# An antibody Fv against ribosomal protein bL21

The target was the bacterial large ribosomal subunit protein bL21.

Target sequence: MTIAVIATGGKQYIVTKDTKVRVEKIDGKKGDTVTFDTVLLIADDAGKACKLGTPKIAGAVVTAKILRQGRAKKVIIGKYKNKTRYRRTQGHKQYFTEVEISNIQEKKG

Starting heavy chain (HC) and light chain (LC) variable domains, each numbered sequentially: VH: EVQLVESGPGLVQPSQSLSITCTVSGFSLSTSIIHWVRQSPGKGLEWLGVILPYDIKRYNAAFISRLSITKDNSKSQVFFKMNSLQPNDTAVYYCDRDDVSPGDFDYWGQGTLVTVSA VL: DVLMTQSPLSLPVSLGDQASISCRSSQTLLSSNGNNLLEWYLQKPGQSPKLLIYKASNRAYGVPDRFSGSGSGTDFTLKISRVEAEDLGVYYCFQSLKLPRTFGGGTKLEIK

Co-folded model of the target and the binder:
Amino acid sequence: MTIAVIATGGKQYIVTKDTKVRVEKIDGKKGDTVTFDTVLLIADDAGKACKLGTPKIAGAVVTAKILRQGRAKKVIIGKYKNKTRYRRTQGHKQYFTEVEISNIQEKKG
Amino acid sequence: EVQLVESGPGLVQPSQSLSITCTVSGFSLSTSIIHWVRQSPGKGLEWLGVILPYDIKRYNAAFISRLSITKDNSKSQVFFKMNSLQPNDTAVYYCDRDDVSPGDFDYWGQGTLVTVSA
Amino acid sequence: DVLMTQSPLSLPVSLGDQASISCRSSQTLLSSNGNNLLEWYLQKPGQSPKLLIYKASNRAYGVPDRFSGSGSGTDFTLKISRVEAEDLGVYYCFQSLKLPRTFGGGTKLEIK
């Protein structure tokens, strides 16, 4: 089984085929195919690495299908910025796209 | 020159924890794969676990409840911790590098003997 | 767990003899990429194991060509065409296809 590390939306995710993962919002609807072309590592499930990017693996791609669009719980930002002199609570919506990994492709050459 | 050096306590009392540090040189730890293996008279060579780039970890299921592998890339050190040691955990403990480049070269440390008193 | 069975356990030889060591796995070691994920290690007295053969038949860097690996699936062989004194020690097979990765019990190559 192949493991990949992808980077998207400023975050990194460890994925395998059929992994469901919530990433930063991507335009699209359920059933749409998404391609992640920033692949940082490909390894097998036993930890025998196949390729490591410097910083990314040229030509490697991970494809996924959008399962749904969603919204995470409210995130409080700035709560502890200046606890003794200033306190403010802010609600912030966190939109995400849930995808299911279809394929991890280690491009030749 | 690629080198791995294990540093451990030598003697451990039953039920105590074992901590071993693997210090590496001659290569970048952040882009490397480091395995842990032990060798004992009763069980021979046993693979214990591996740590990959991006802190991907895999453990032998027989040890997963008491084993932790972590690392500090900036210090070029890999840390092995195993809890609840018993006399049958007496072994030479090795760290080794699995090279991603051409050929699957293993570089092994010298090993460190850990004895768990009876 | 994948069981790795080596034979013989002890192999007494004279220098210059051919030696042959068998390793059998309880499950196929053939990966989806067509590679047999079987390795051979030599542990000389007082030393750490050293890689001899990877992917069943490929010699590691610096390993003499008198060492050859063969086999596929569940049945593997290491041959030494002319045993030298530096070849004495314990030989281990090792599979890296399945978790946990597992070693064979070893074959001690020793002088008659």

All structures and binding effects described here were computed, not measured.

## CDR-H2 at the target's loop and strands

Step 1 made the replacement HC R58→M. The arginine had formed a salt bridge with target D45 and a hydrogen bond to its backbone. Predicted binding afterwards was about the same, and the starting design remained the running best. Methionine lay along target D45, A46 and G47, while LC L99 also reached D45, so added packing may have offset the lost polar contacts.

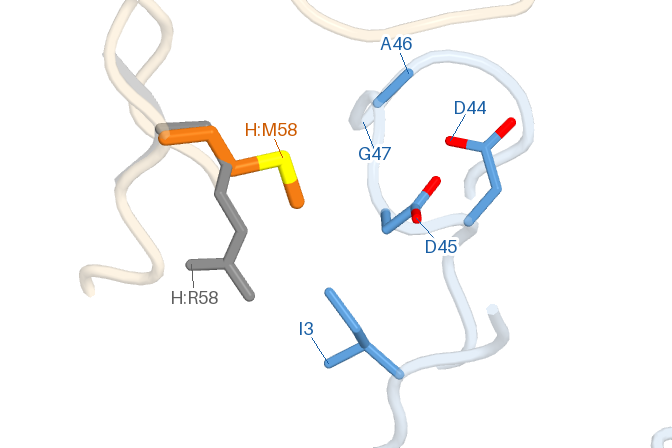
HC R58→M near target D45, A46 and G47, with the old side chain gray, the new one orange and target residues blue. In every panel, a dashed line is a polar contact in that particular model; the text follows the consensus of the predictions, so the two can differ.

Step 2 tried HC L52→P, at a leucine that rested against target G47. The variant was predicted to associate far less readily than the running best. No reliable bound arrangement emerged, leaving no contacts to interpret. Proline restricts the backbone and lacks an amide hydrogen, so it may have distorted CDR-H2.

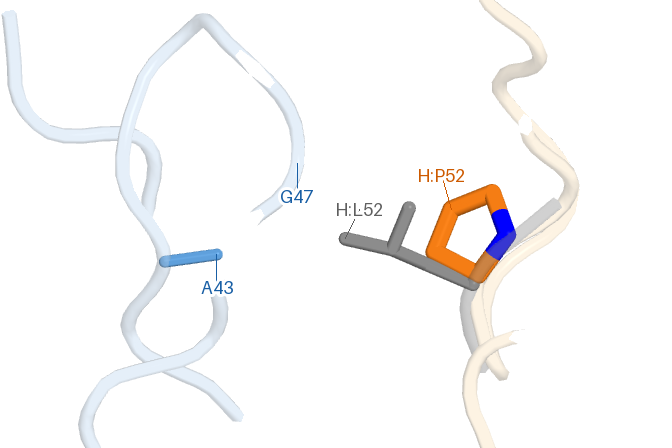
HC L52→P laid onto the earlier design's pose, beside target A43 and G47.

Step 3, HC I56→T, changed a residue that touched target I14 and L41. The replacement weakened modelled binding and was dropped. Threonine only grazed target I3, V5, I14 and L41, although HC R58 gained contact with I3. A smaller, more polar side chain probably covered these hydrophobic strand residues poorly.

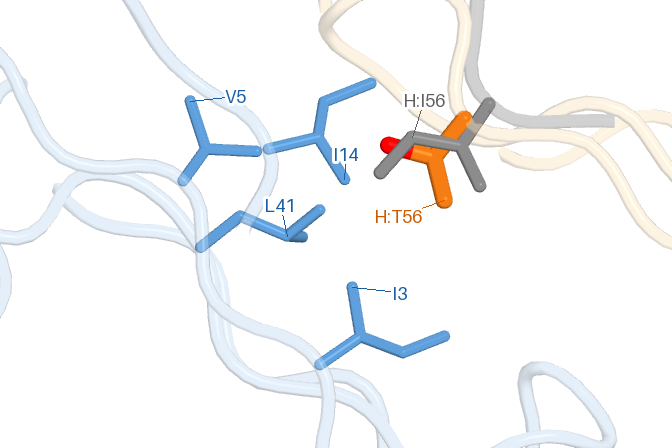
HC I56→T with target I3, V5, I14 and L41.

Step 4, HC L52→A, shortened the leucine next to target G47. Predicted binding was greatly reduced relative to the running best, and again the binder could not be placed with confidence. Alanine lacks proline's backbone constraints, which suggested that the leucine side chain itself mattered.

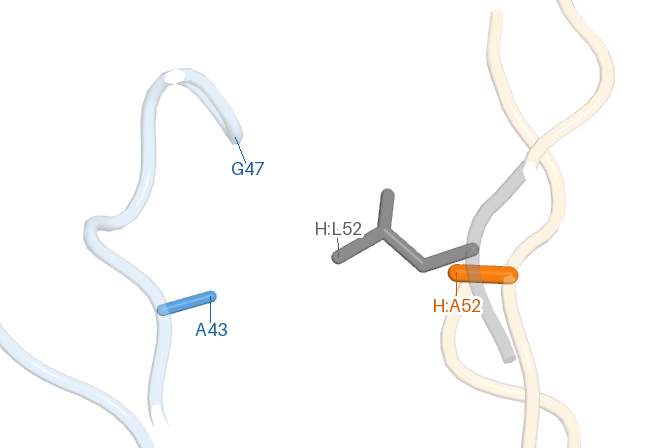
HC L52→A beside target A43 and G47.

## CDR-H3 beside target A49

Step 5, HC V100→I, lengthened a side chain that sat against target A49. The variant was expected to associate more readily than the running best and took its place. Isoleucine kept A49 and reached target L52, while HC T31 lost target L52 and HC L52 eased away from G47. The extra carbon probably extended the hydrophobic contact while preserving valine's branched shape.

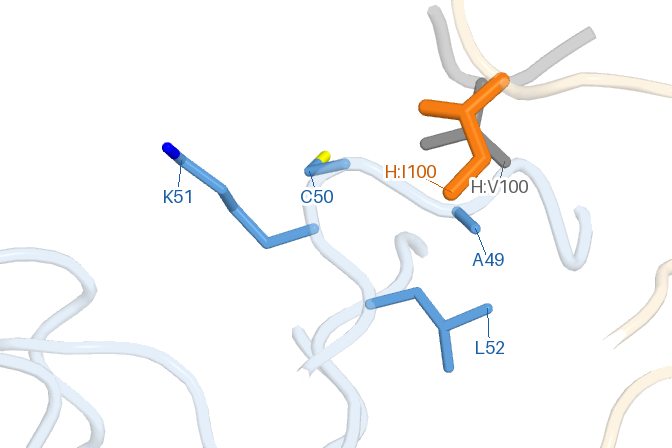
HC V100→I with target A49, C50, K51 and L52.

## CDR-H2 and CDR-L3 around target D45

Step 6 introduced HC L52→R where leucine now only brushed target L41, A43 and G47. It weakened predicted binding compared with the new running best. Arginine hydrogen-bonded to the backbone of target D45, but HC R58 lost its own bond there, and HC P53 and I100 lost target L52. Despite gains elsewhere, the long, charged side chain seemed to unsettle its neighbours.

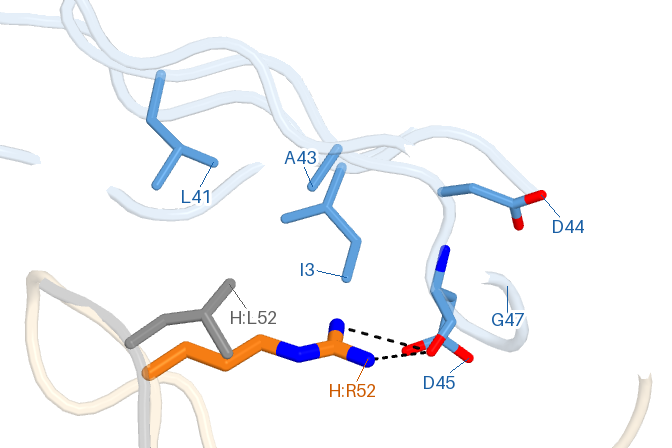
HC L52→R with target L41, A43, D45 and G47.

Step 7, HC I56→Q, replaced an isoleucine that leaned on target I14. Computed binding fell far below that of the running best. Glutamine touched target I3 and I14, and HC P53 lost target L41. These contacts hardly explained so large a fall, though burying a polar amide among hydrophobic residues may have been costly.

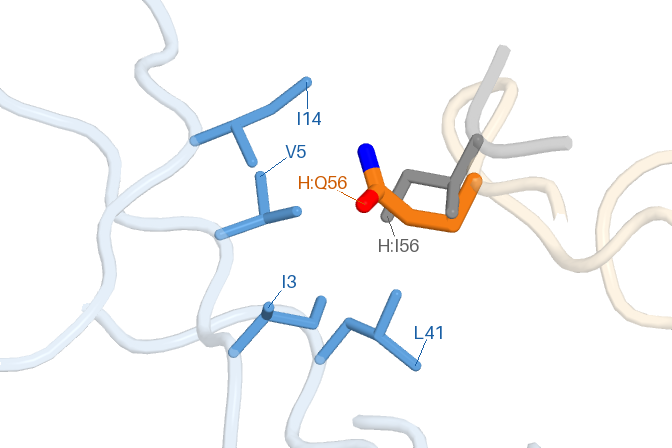
HC I56→Q with target I3, V5, I14 and L41.

Step 8 tested HC R58→K. In the running best, this arginine hydrogen-bonded to the backbone of target D45. The variant was predicted to associate less readily and was set aside. Lysine lay against D45 and formed a salt bridge in place of the backbone bond, while HC I100 lost target L52. With methionine tolerated earlier, positive charge alone did not appear to be what this position needed.

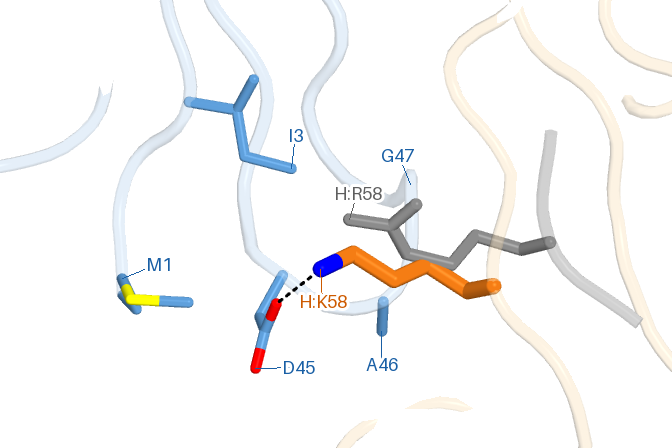
HC R58→K with target I3, D45, A46 and G47.

Step 9, LC L99→V, trimmed a residue in contact with target A46. It weakened modelled binding and was not kept. Valine touched target D45 and A46, and HC D98 gained a salt bridge with target K48. However, the hydrogen bonds from HC R58 to D45 and LC S96 to K48 disappeared, suggesting that the target loop sat less favorably.

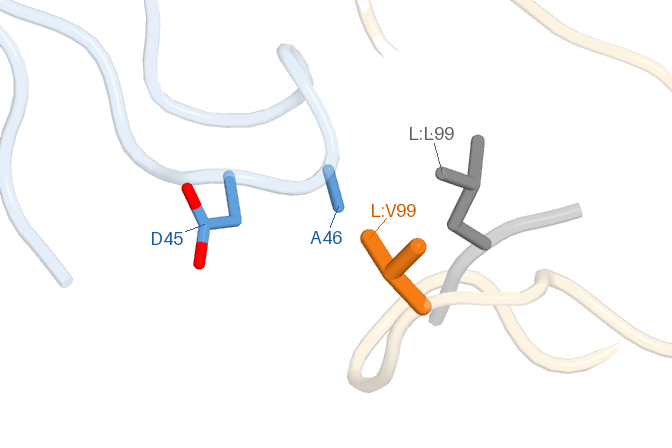
LC L99→V beside target D45 and A46.

Step 10 placed an aromatic ring, through HC L52→F, where leucine skimmed target L41, A43 and G47. Predicted binding was reduced relative to the running best. Phenylalanine pressed against G47, but the same HC R58 and LC S96 hydrogen bonds were lost. The ring may have nudged the target loop away from these partners.

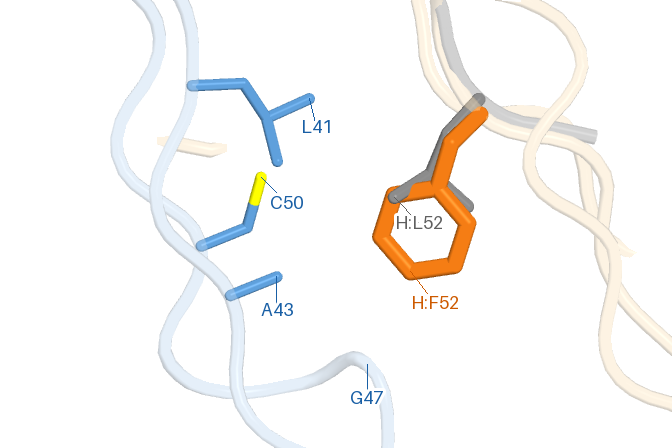
HC L52→F with target L41, A43, G47 and C50.

## The residues around target K48

Step 11, LC S96→D, altered a serine that touched target K48 and hydrogen-bonded to it. The variant was expected to associate less readily than the running best. Aspartate formed a salt bridge with K48, as did HC D98, so the contacts did not explain the decline. Crowding another carboxylate near HC D104 and stripping it of water may have cost more than the pairing returned.

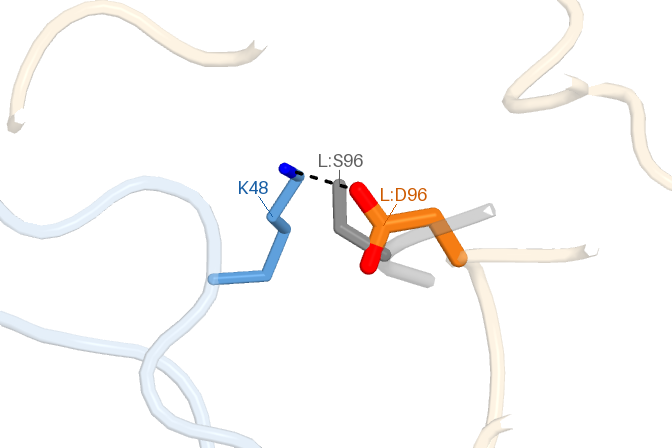
LC S96→D beside target K48.

Step 12, HC D104→W, exchanged an aspartate that formed a salt bridge with target K48. The replacement weakened predicted binding and was discarded. Tryptophan found no lasting contact with the target, LC S96 lost its hydrogen bond to K48, and HC I100 lost target L52. New packing elsewhere apparently failed to make up for these losses.

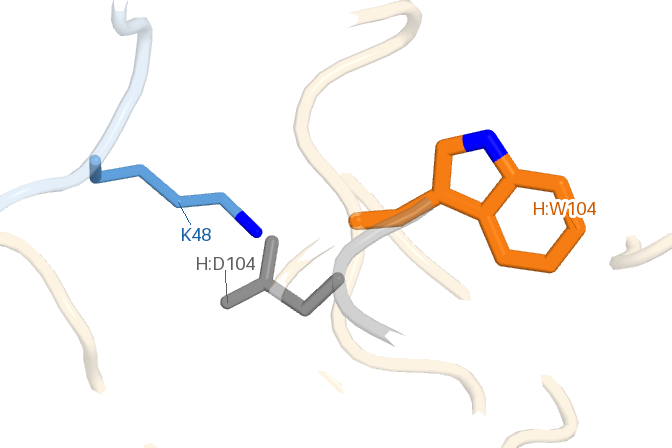
HC D104→W beside target K48.

Step 13 tried HC D104→I at the same partner of target K48. Computed binding was lower than for the running best. Isoleucine also made no consistent target contact, and HC I100 again lost target L52. Similar results from differently sized hydrophobic residues pointed to the missing salt bridge as a likely cause.

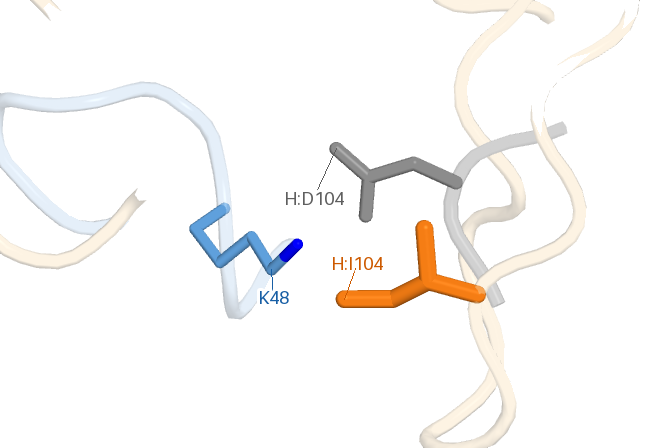
HC D104→I beside target K48.

## CDR-H2 and the target's strands

Step 14, HC I56→Y, replaced the isoleucine resting on target I14. The variant was predicted to associate more readily and became the running best, retaining HC I100. Tyrosine covered target I3, I14 and A43 and hydrogen-bonded to the backbone of D44. HC L52 settled against target L41 and G47, and LC R101 bonded to the G47 backbone, although HC P53 lost L41. Unlike threonine or glutamine, tyrosine probably supplied a broad hydrophobic face together with a polar group that found a partner.

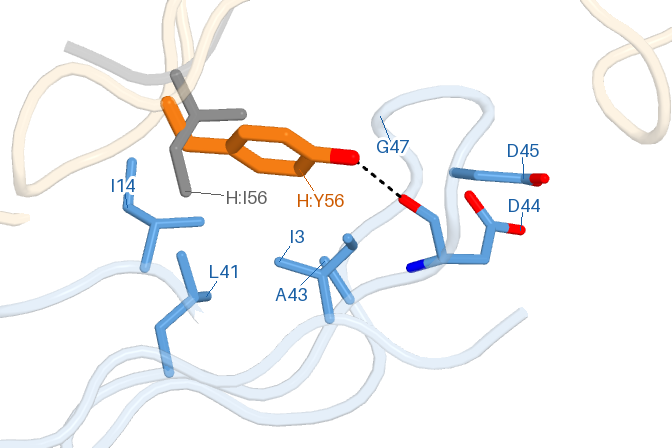
HC I56→Y with target I3, I14, L41, A43 and D44.

Step 15 repeated HC L52→F in this new setting, where leucine contacted target L41 and G47. It weakened modelled binding, and the running best stood. Phenylalanine kept only G47, HC Y56 lost target A43 and its D44 bond, and HC I100 lost target A49. Although other contacts appeared, the ring seemed to interfere with the neighbouring tyrosine.

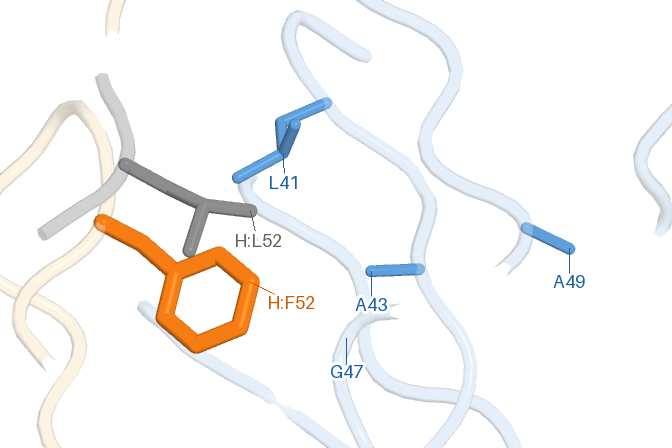
HC L52→F with target L41, A43, G47 and A49.

Step 16, HC L52→Y, changed the same leucine lying against target L41 and G47. Predicted binding was greatly reduced, and the leucine stayed. The new tyrosine and HC I33 both touched target C50, while HC Y56 lost its bond to target D44 and HC I100 lost A49. The still larger side chain probably could not fit where leucine had.

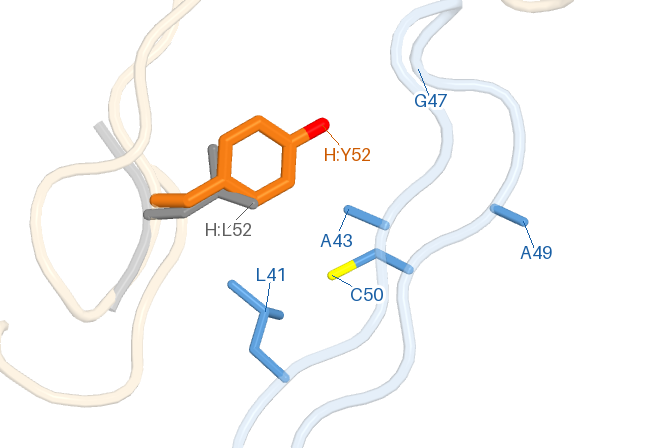
HC L52→Y with target L41, A43, G47, A49 and C50.

## The interface as a whole

The overall best design carried HC V100→I and HC I56→Y. It was predicted to bind far better than the starting design, with moderate confidence in its modelled interface.

Final sequence: VH: EVQLVESGPGLVQPSQSLSITCTVSGFSLSTSIIHWVRQSPGKGLEWLGVILPYDYKRYNAAFISRLSITKDNSKSQVFFKMNSLQPNDTAVYYCDRDDISPGDFDYWGQGTLVTVSA VL: DVLMTQSPLSLPVSLGDQASISCRSSQTLLSSNGNNLLEWYLQKPGQSPKLLIYKASNRAYGVPDRFSGSGSGTDFTLKISRVEAEDLGVYYCFQSLKLPRTFGGGTKLEIK

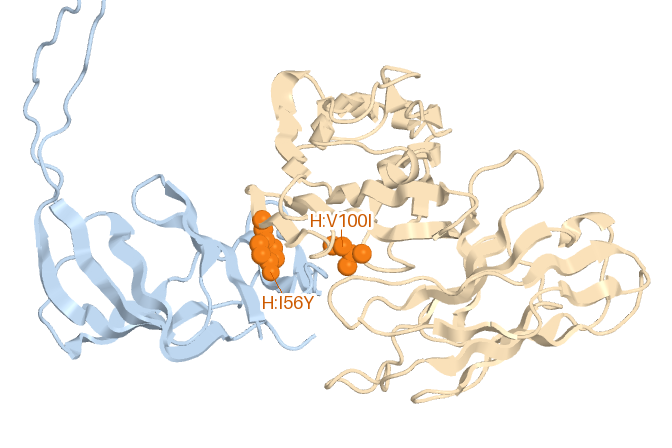
The whole final complex, with the target pale blue, the binder pale orange, and the HC I56→Y and HC V100→I side chains as orange spheres.

On the target's strands, the predictions favored hydrophobic cover from CDR-H2. Tyrosine suited HC 56, spanning target I3, I14 and A43 and bonding to the D44 backbone. Leucine outperformed every alternative tried at HC 52, even when its own contacts looked slight. HC Y54 covered target V5, Q12, L40 and L41, and HC P53 met target L52, though neither was varied.

Along the target's loop, they favored aliphatic packing and backbone hydrogen bonds: isoleucine at HC 100 against A49, leucine at LC 99 against A46, and arginine at HC 58 bonded to D45, where methionine had done about as well in the starting design. The untested LC R101 held the A46 and G47 backbone. Target K48 was best served by aspartate at HC 104 and neutral serine at LC 96.

The predictions argued against small, aromatic or charged residues or proline at HC 52, polar residues without a broad hydrophobic face at HC 56, lysine at HC 58, a shorter side chain at LC 99, hydrophobic residues at HC 104 and an added acid at LC 96. They tended to favor replacements that extended hydrophobic contact while leaving the neighbouring hydrogen bonds in place.